# Reading a minibinder interface on Na(+)-translocating NADH-quinone reductase subunit B

The target is a gammaproteobacterial sequence annotated as Na(+)-translocating NADH-quinone reductase subunit B, and may represent a single domain. Its site combines hydrophobic side chains on strands with charged residues, many of them in loops.

Target sequence: MIKFLMSSIAKQPISIDKLEVQSFEMNVYLVKLHTLHSAGFVYDKNDRPMRFHNSQQVRDAFEQCDVKEAVMVHDSPYDEMVGNPNKAEQSTEMPFSMQQPY

Starting minibinder, 75 residues: SEEEEKKEERAVELIVEINELKEEFVSLVKAGESQEAIQKVYDQIMKNISKLRALSDLFERFVQDILGQVREALQ

In silico complex, binder last:
């Protein structure tokens, strides 16, 4: 995995094949990107995983990017799955809209 | 509060580190690497989980997800 720097993406928007919003307790959201040849989490200018505090912050941050698919991923399998991780390929991923809210 | 934000920031760093270690663990098991190498990564996962729990009990769902994935990889 590589690191995606938010400052670099903001300066030079990229094509993103899959954007994963990983939602944790306490309204903490992390973003993992998949591009043609790379995958990794988004980091801030201090070389720390970039925290988003709501889904709108994610939409705003990647508004200029070409995002082909976006999903929301929960960190707890017991909410949606019994005892087995069914992440990117199964029912534990929920579609995440990159459109602005109504 | 400023104290709560510092704890959240540290917790997020641990979450990413634990996730990366979990991916390394799964990779080593699938590759059939030595039990010594696998155990070493497992111990690091557990140590970092302990650190996360010492900071906050608010990320327990994440911890259970990691433990479940580790258990699954061993099957």
């Amino acid at each position: 995995m590589i690191k995606f720097l938010m400052s670099s993406i903001a300066k030079q928007p990229i094509s993103i094949d899959k954007l994963e919003v990983q939602s944790f307790e306490m309204n903490v959201y992390l973003v993992k990107l998949h591009t043609l040849h790379s995958a990794g989490f988004v980091y801030d200018k201090n070389d720390r995983p970039m925290r988003f505090h709501n889904s709108q912050q994610v939409r705003d941050a990647f508004e200029q990017c070409d995002v082909k698919e976006a999903v929301m991923v929960h960190d707890s399998p017991y909410d949606e799955m019994v005892g087995n991780p069914n992440k990117a390929e199964q029912s534990t991923e929920m579609p995440f809209s990159m459109q602005q809210p109504y | 509060s400023e104290e709560e934000e510092k704890k959240e920031e540290r917790a997020v760093e641990l979450i990413v580190e634990i996730n990366e270690l979990k991916e390394e663990f799964v990779s080593l098991v699938k590759a059939g690497e030595s039990q010594e190498a696998i155990q070493k990564v497992y111990d690091q996962i557990m140590k970092n989980i302990s650190k996360l729990r010492a900071l906050s009990d608010l990320f327990e769902r994440f911890v259970q997800d990691i433990l479940g994935q580790v258990r699954e990889a061993l099957q």

The binder meets this site with helix 1, helix 3 and a loop. All structures and binding outcomes here come from computer models, not from measurements. Each variant edits the parent, meaning the best binder so far, and replaces it only if predicted to be better.

## 1. R61L

Is R61L better than the parent, worse, or a tie?

Prediction: A tie. On helix 3, R61 only grazes target D75 and S76. Leucine rests against target E25 and P77, and the binder backbone at 61 and 62 hydrogen-bonds to E25. Binder F59 loses target F24, which may offset those gains.

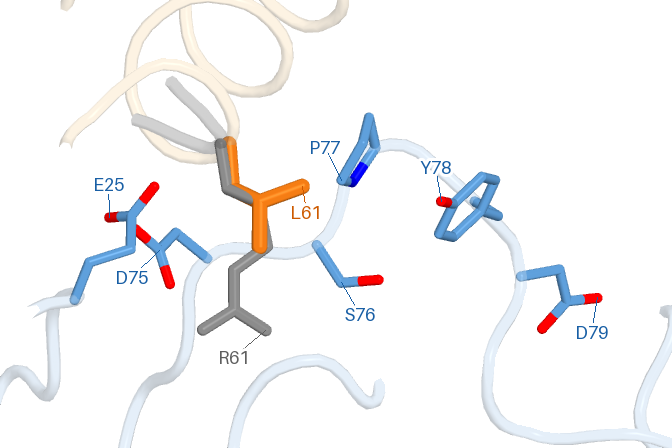
R61L near target E25, D75, S76 and P77, with the old side chain gray, the new one orange and target residues blue. The close-ups each come from a single predicted structure, whose polar contacts are dashed; the text counts only contacts that most of the models share.

## 2. L58V

Is L58V worth synthesizing for tighter binding?

Prediction: Probably not; modelled binding looks unchanged. Leucine and valine both touch target M26 from the binder's loop, so the smaller side chain seems sufficient.

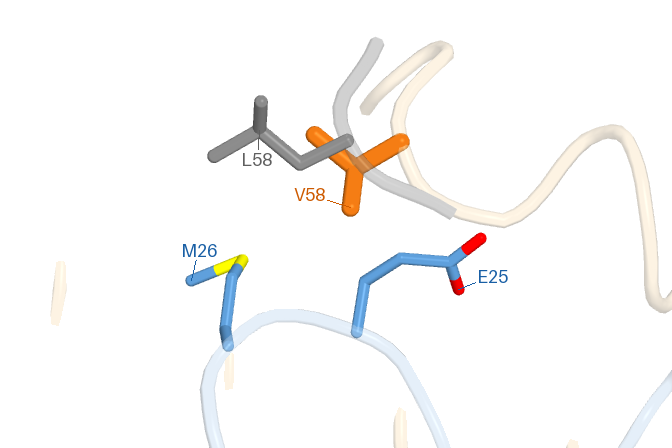
L58V beside target E25 and M26.

## 3. E9D+F62Y

What is the expected outcome of E9D+F62Y?

Prediction: Likely comparable to the parent. On helix 1, D9 keeps the salt bridge to target R48 and adds one to R51. On helix 3, Y62 lies against target F24 as phenylalanine does, and binder D65 gains a hydrogen bond to target S91. Both edits conserve the existing chemistry.

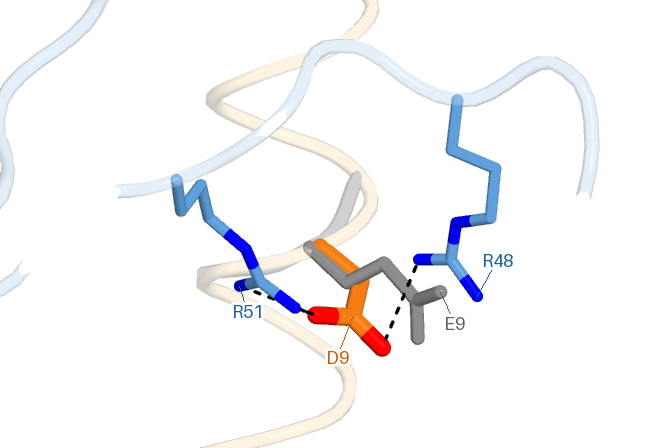
E9D with target R48 and R51, the old binder laid onto the new pose.

## 4. E20N+L58K

Does E20N+L58K rank better, worse or the same?

Prediction: Better. On helix 1, E20 only brushes target Y43, whereas N20 settles against target M1. In the loop, K58 retains leucine's contact with target M26. The added contact or the less negative charge may help, but neither edit is tested alone. Both carry forward.

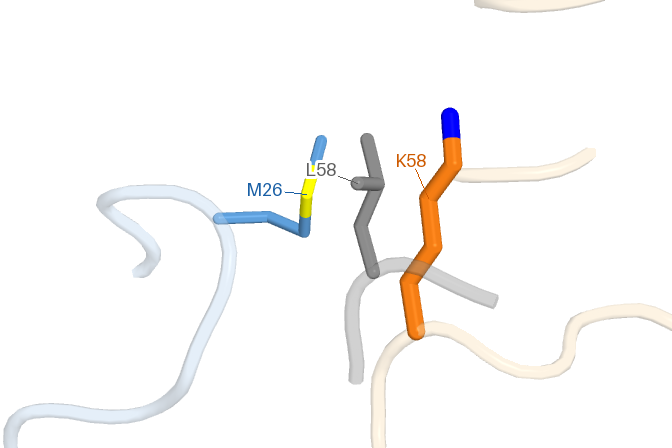
L58K beside target M26.

## 5. V12W+F59K

If the goal is tighter binding, is V12W+F59K worth making?

Prediction: No, it is expected to bind worse. V12 on helix 1 nestles among target L30, P49 and R51. Tryptophan gives up P49 and spreads onto target F24, E25 and V28. Loop residue 59, without a steady partner in this parent, gains a salt bridge to target E25.

Meanwhile, binder E8 loses its bridge to target R51 and approaches the like-charged E25, and binder K58 leaves target M26. The bulky ring may displace helix 1, though either edit could be responsible.

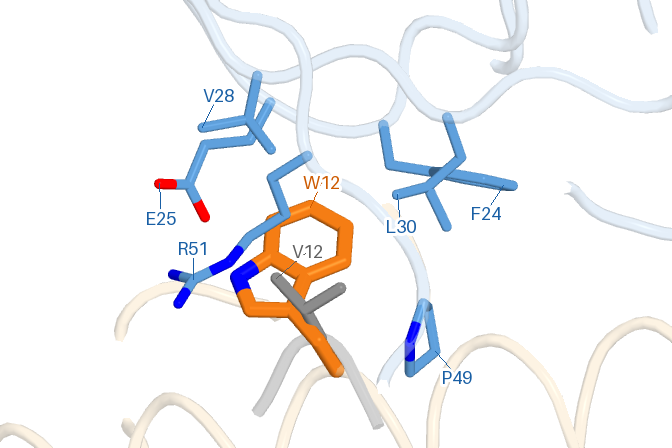
V12W among target F24, E25, V28, L30, P49 and R51.

## 6. V12Q

How should V12Q compare with the parent?

Prediction: Likely severely impaired. Valine fits against target L30, P49 and R51, but with glutamine the binder cannot be placed reliably. A longer, polar side chain is probably costly to bury in this largely nonpolar spot.

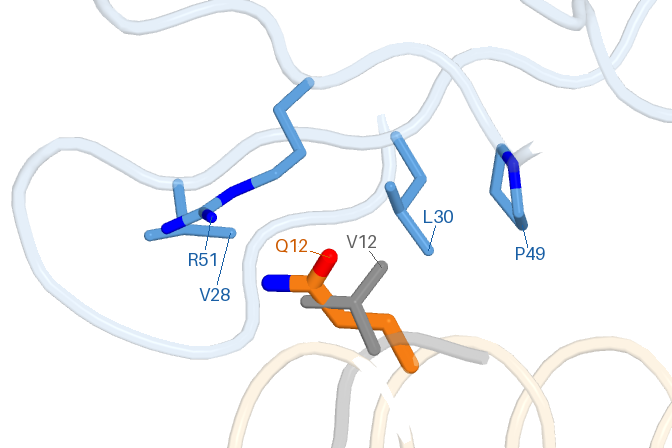
V12Q with target V28, L30, P49 and R51.

## 7. E8Y+R61L

Which tag fits E8Y+R61L: better, worse or tie?

Prediction: Worse. Two salt bridges disappear, from binder E8 on helix 1 to target R51 and from binder R61 to target E80. Y8 instead touches target M26, V28 and R51 and hydrogen-bonds to the E25 backbone, while L61 lies along target D75, S76 and P77. Binder N19 gains a hydrogen bond to target K32.

The earlier R61L tie casts suspicion on E8Y, but that parent has no E80 bridge to lose.

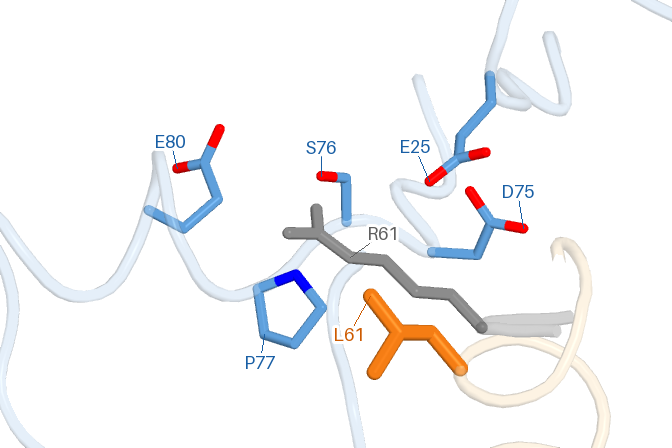
R61L near target D75, S76, P77 and E80.

## 8. D65R

Does D65R merit synthesis as a tighter binder?

Prediction: Yes, it is expected to bind better. On helix 3, D65 hardly reaches target D75, another acid. Arginine forms a salt bridge with it and contacts target V73 and S91, while binder N19 gains a hydrogen bond to target K32. Replacing a like charge with an opposite one plausibly explains the gain. D65R carries forward.

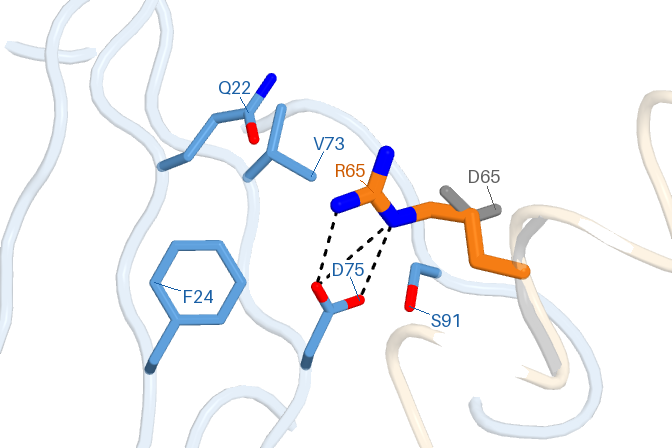
D65R with target V73, D75 and S91, the old binder laid onto the new pose.

## 9. N20W

What binding outcome is expected from N20W?

Prediction: Likely impaired. Tryptophan touches target M1 just as asparagine does, finding no new partner. Binder N19 loses its hydrogen bond to target K32, and binder R65 leaves target V73, suggesting that the extra bulk disturbs the fit.

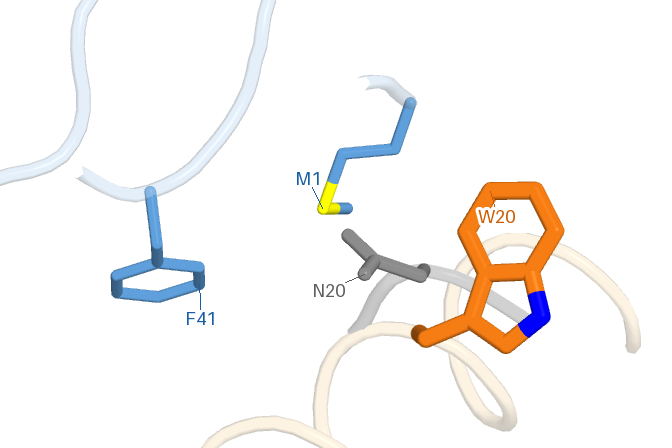
N20W near target M1 and F41.

## 10. E5Q+V16R

Is E5Q+V16R better, worse or level with the parent?

Prediction: Far worse. In the parent's helix 1, E5 pairs with target R51 and V16 sits against target F41 and P49. The variant has no dependable bound arrangement. Forcing arginine into a hydrophobic contact near target arginines is a plausible cause, though removing the acid may also matter.

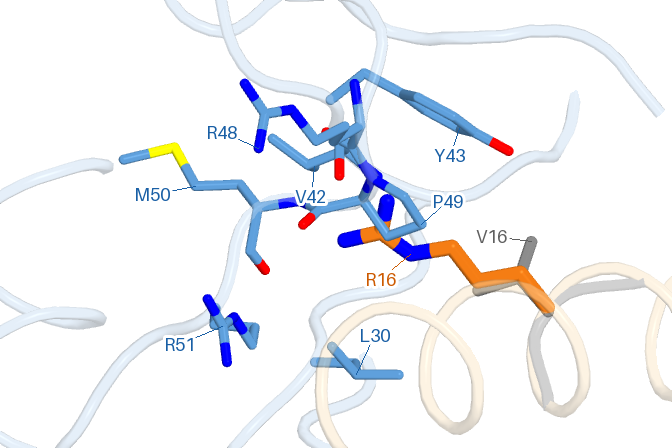
V16R near target L30, Y43, R48, P49 and R51, the variant laid onto the parent's pose.

## 11. N19Y+F62H

Would N19Y+F62H be worth making to gain affinity?

Prediction: No, computed binding is much worse. On helix 1, Y19 keeps asparagine's contact with target F41 but trades the K32 hydrogen bond for packing. H62 stays on target F24, adding contact with D75 and a hydrogen bond to the S23 backbone.

Binder R65 gains a hydrogen bond to target S91, but binder R61 leaves target D75 and binder E23 loses its salt bridge to target K32. Stripping K32 of its polar partners may be the cost, although the two edits cannot be separated.

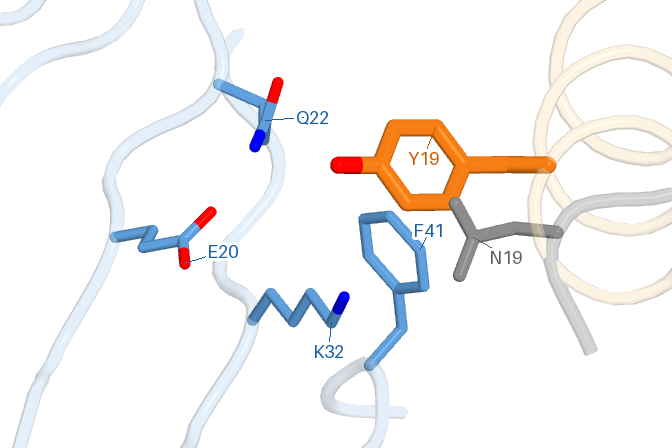
N19Y among target E20, Q22, K32 and F41.

## 12. R61P+F62W

How is R61P+F62W expected to fare?

Prediction: Likely comparable to the parent. P61 keeps contact with target D75 but not S76, while W62 retains target F24 and adds D75. Binder N19 loses its hydrogen bond to target K32, and binder R65 loses target V73. Proline may be tolerated because it falls near the start of helix 3.

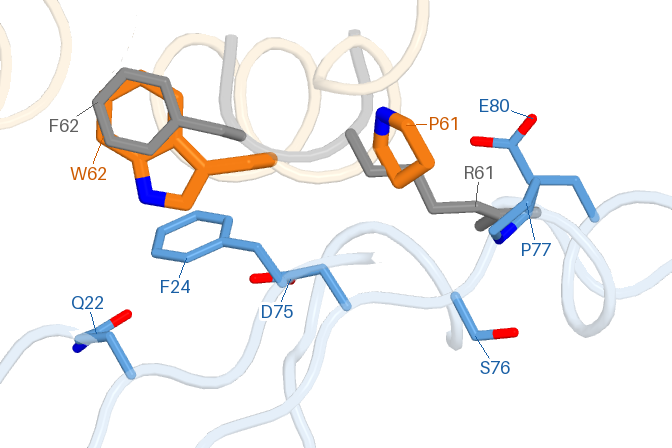
R61P+F62W with target F24, D75, S76 and P77.

## 13. E23D

Should E23D be tagged better, worse or tie?

Prediction: Far better. On helix 1, either acid touches target M1 and forms a salt bridge with target K32. Binder N19 switches its hydrogen bond from target K32 to Q22. The shorter side chain may hold the bridge with less flexibility, but the contacts do not explain so large a gain. E23D carries forward.

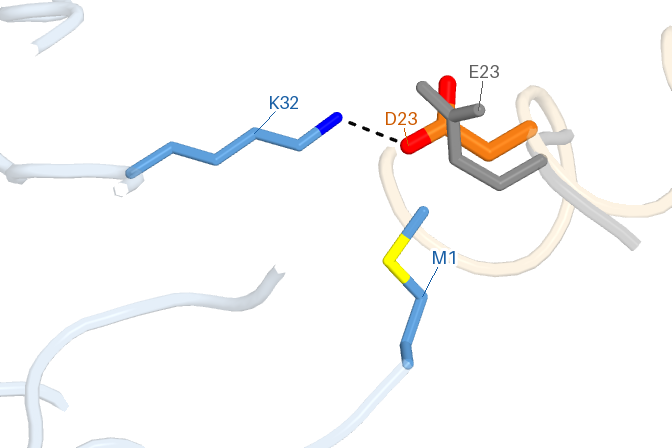
E23D beside target M1 and K32.

## 14. R61K

Is R61K worth synthesizing to strengthen binding?

Prediction: No, it is predicted to bind worse. Lysine keeps the contact with target D75 but loses the salt bridge to E80, perhaps for lack of arginine's reach. Packing also lapses between binder E9 and target R48, and between binder F59 and target M26.

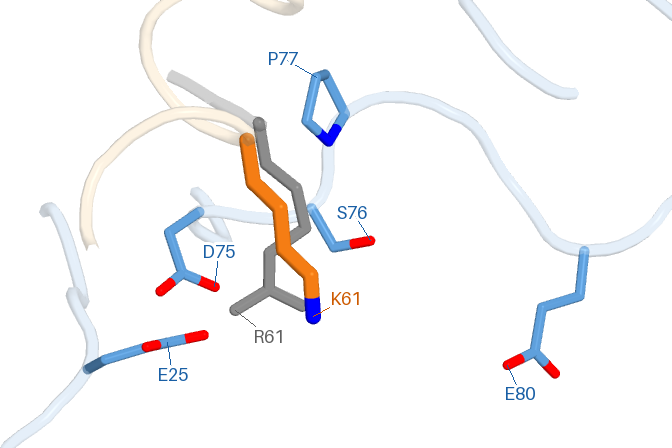
R61K near target D75, S76, P77 and E80.

## 15. N19Q+F62R

What is the expected result of N19Q+F62R?

Prediction: Likely similar to the parent. Q19 preserves the hydrogen bond to target Q22 and the contact with F41. R62 still lies against target F24 and D75, adding a salt bridge to D75 and a hydrogen bond to Q22.

Elsewhere, binder E13 gains target R48 and P49, while binder E8 and I15 lose target V28 and F24, respectively. Gains and losses appear to cancel.

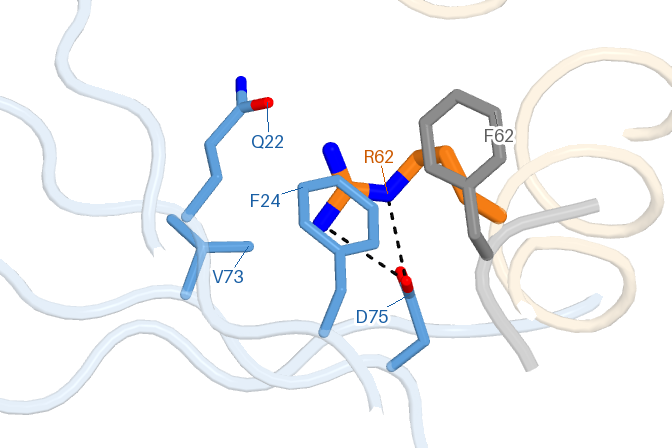
F62R among target Q22, F24, V73 and D75.

## 16. E9D

On its own, is E9D better, worse or a tie?

Prediction: A tie. E9 lies against target R48 and pairs with its charge, whereas D9 pairs with target R51. Either arginine seems an adequate partner.

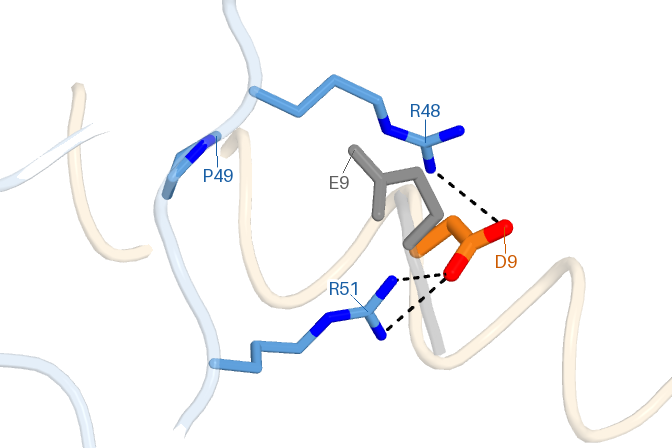
E9D with target R48, P49 and R51.

## 17. R61F

Would a search for tighter binding justify making R61F?

Prediction: Probably not; computed binding is about the same. Phenylalanine gives up the salt bridge to target E80 but lies across D75, S76, P77 and E80, while binder F59 loses target M26. Broader packing may supply the compensation that lysine lacks.

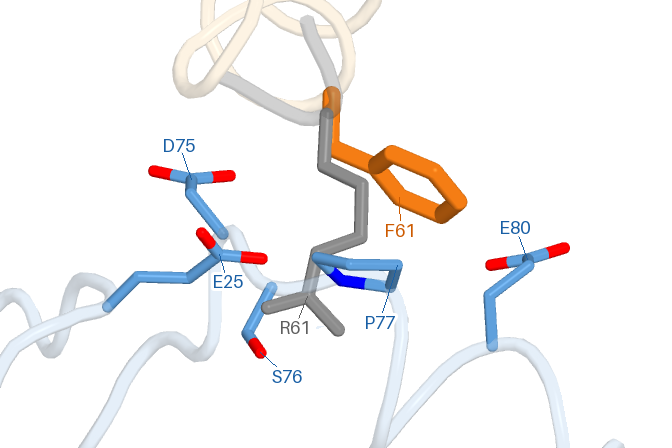
R61F near target D75, S76, P77 and E80.

## 18. F25L

Where should F25L stand relative to the parent?

Prediction: Likely comparable. Neither side chain makes a lasting target contact from this helix 1 position. Binder E9 and F59 lose their packing with target R48 and M26, respectively, at no evident cost.

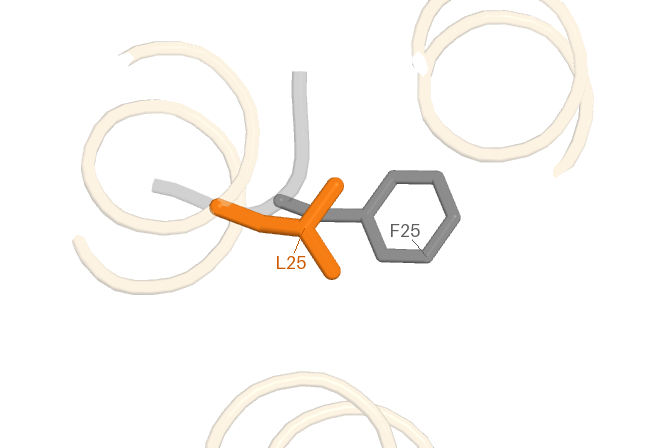
F25L, with no target residue close enough to be drawn.

## 19. E5D+F59S

Does E5D+F59S come out better, worse or tied?

Prediction: Worse. The shorter D5 loses the salt bridge to target R51. In the loop, S59 exchanges the ring's contacts with target F24 and M26 for a backbone hydrogen bond to E25. Binder R61 gains target E25, and binder E8 loses target V28. Lost reach, lost hydrophobic surface or both could account for the decline.

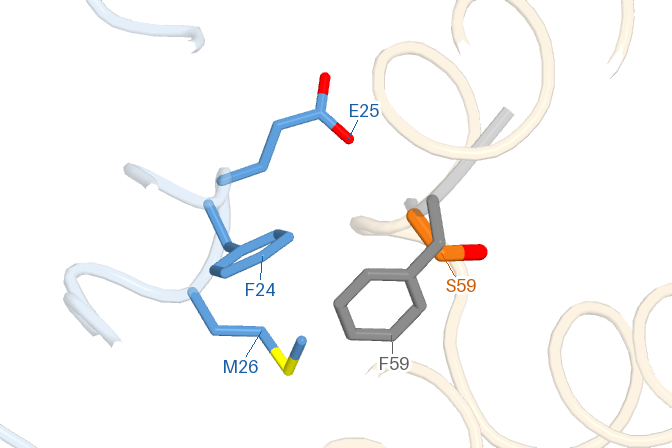
F59S beside target F24, E25 and M26.

## What this target wants from a binder

The best design is the variant from step 13, which carries E20N+E23D+L58K+D65R and is predicted to bind far better than the start.

Final sequence: SEEEEKKEERAVELIVEINNLKDEFVSLVKAGESQEAIQKVYDQIMKNISKLRALSDKFERFVQRILGQVREALQ

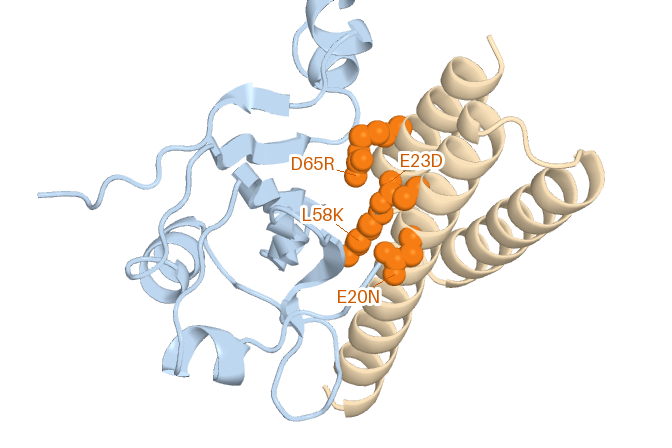
The final complex, with the target pale blue, the binder pale orange and side chains that differ from the start as orange spheres.

The predictions favor compact hydrophobic residues on helix 1, with V12 against target L30 and P49 and V16 against target F41 and P49. Binder I15, F59 and F62 gather around target F24, although position 62 also accepts tyrosine, tryptophan or arginine in paired edits.

Around this core, they favor complementary charges of suitable length: acids at binder 5, 8 and 9 for target R48 and R51, aspartate at 23 for target K32, and arginine at 65 for target D75. Binder 61 does comparably with arginine reaching target E80 or phenylalanine covering the neighboring residues. Amide side chains suit binder 19 and 20, while 25 and 58 tolerate smaller hydrophobic residues.

The clearest things to avoid are glutamine at binder 12, tryptophan at 20 and lysine at 61, each predicted to weaken binding on its own. With less certainty, paired edits argue against bulk at 12, arginine at 16, tyrosine at 19 together with histidine at 62, and giving up E5, E8 or F59.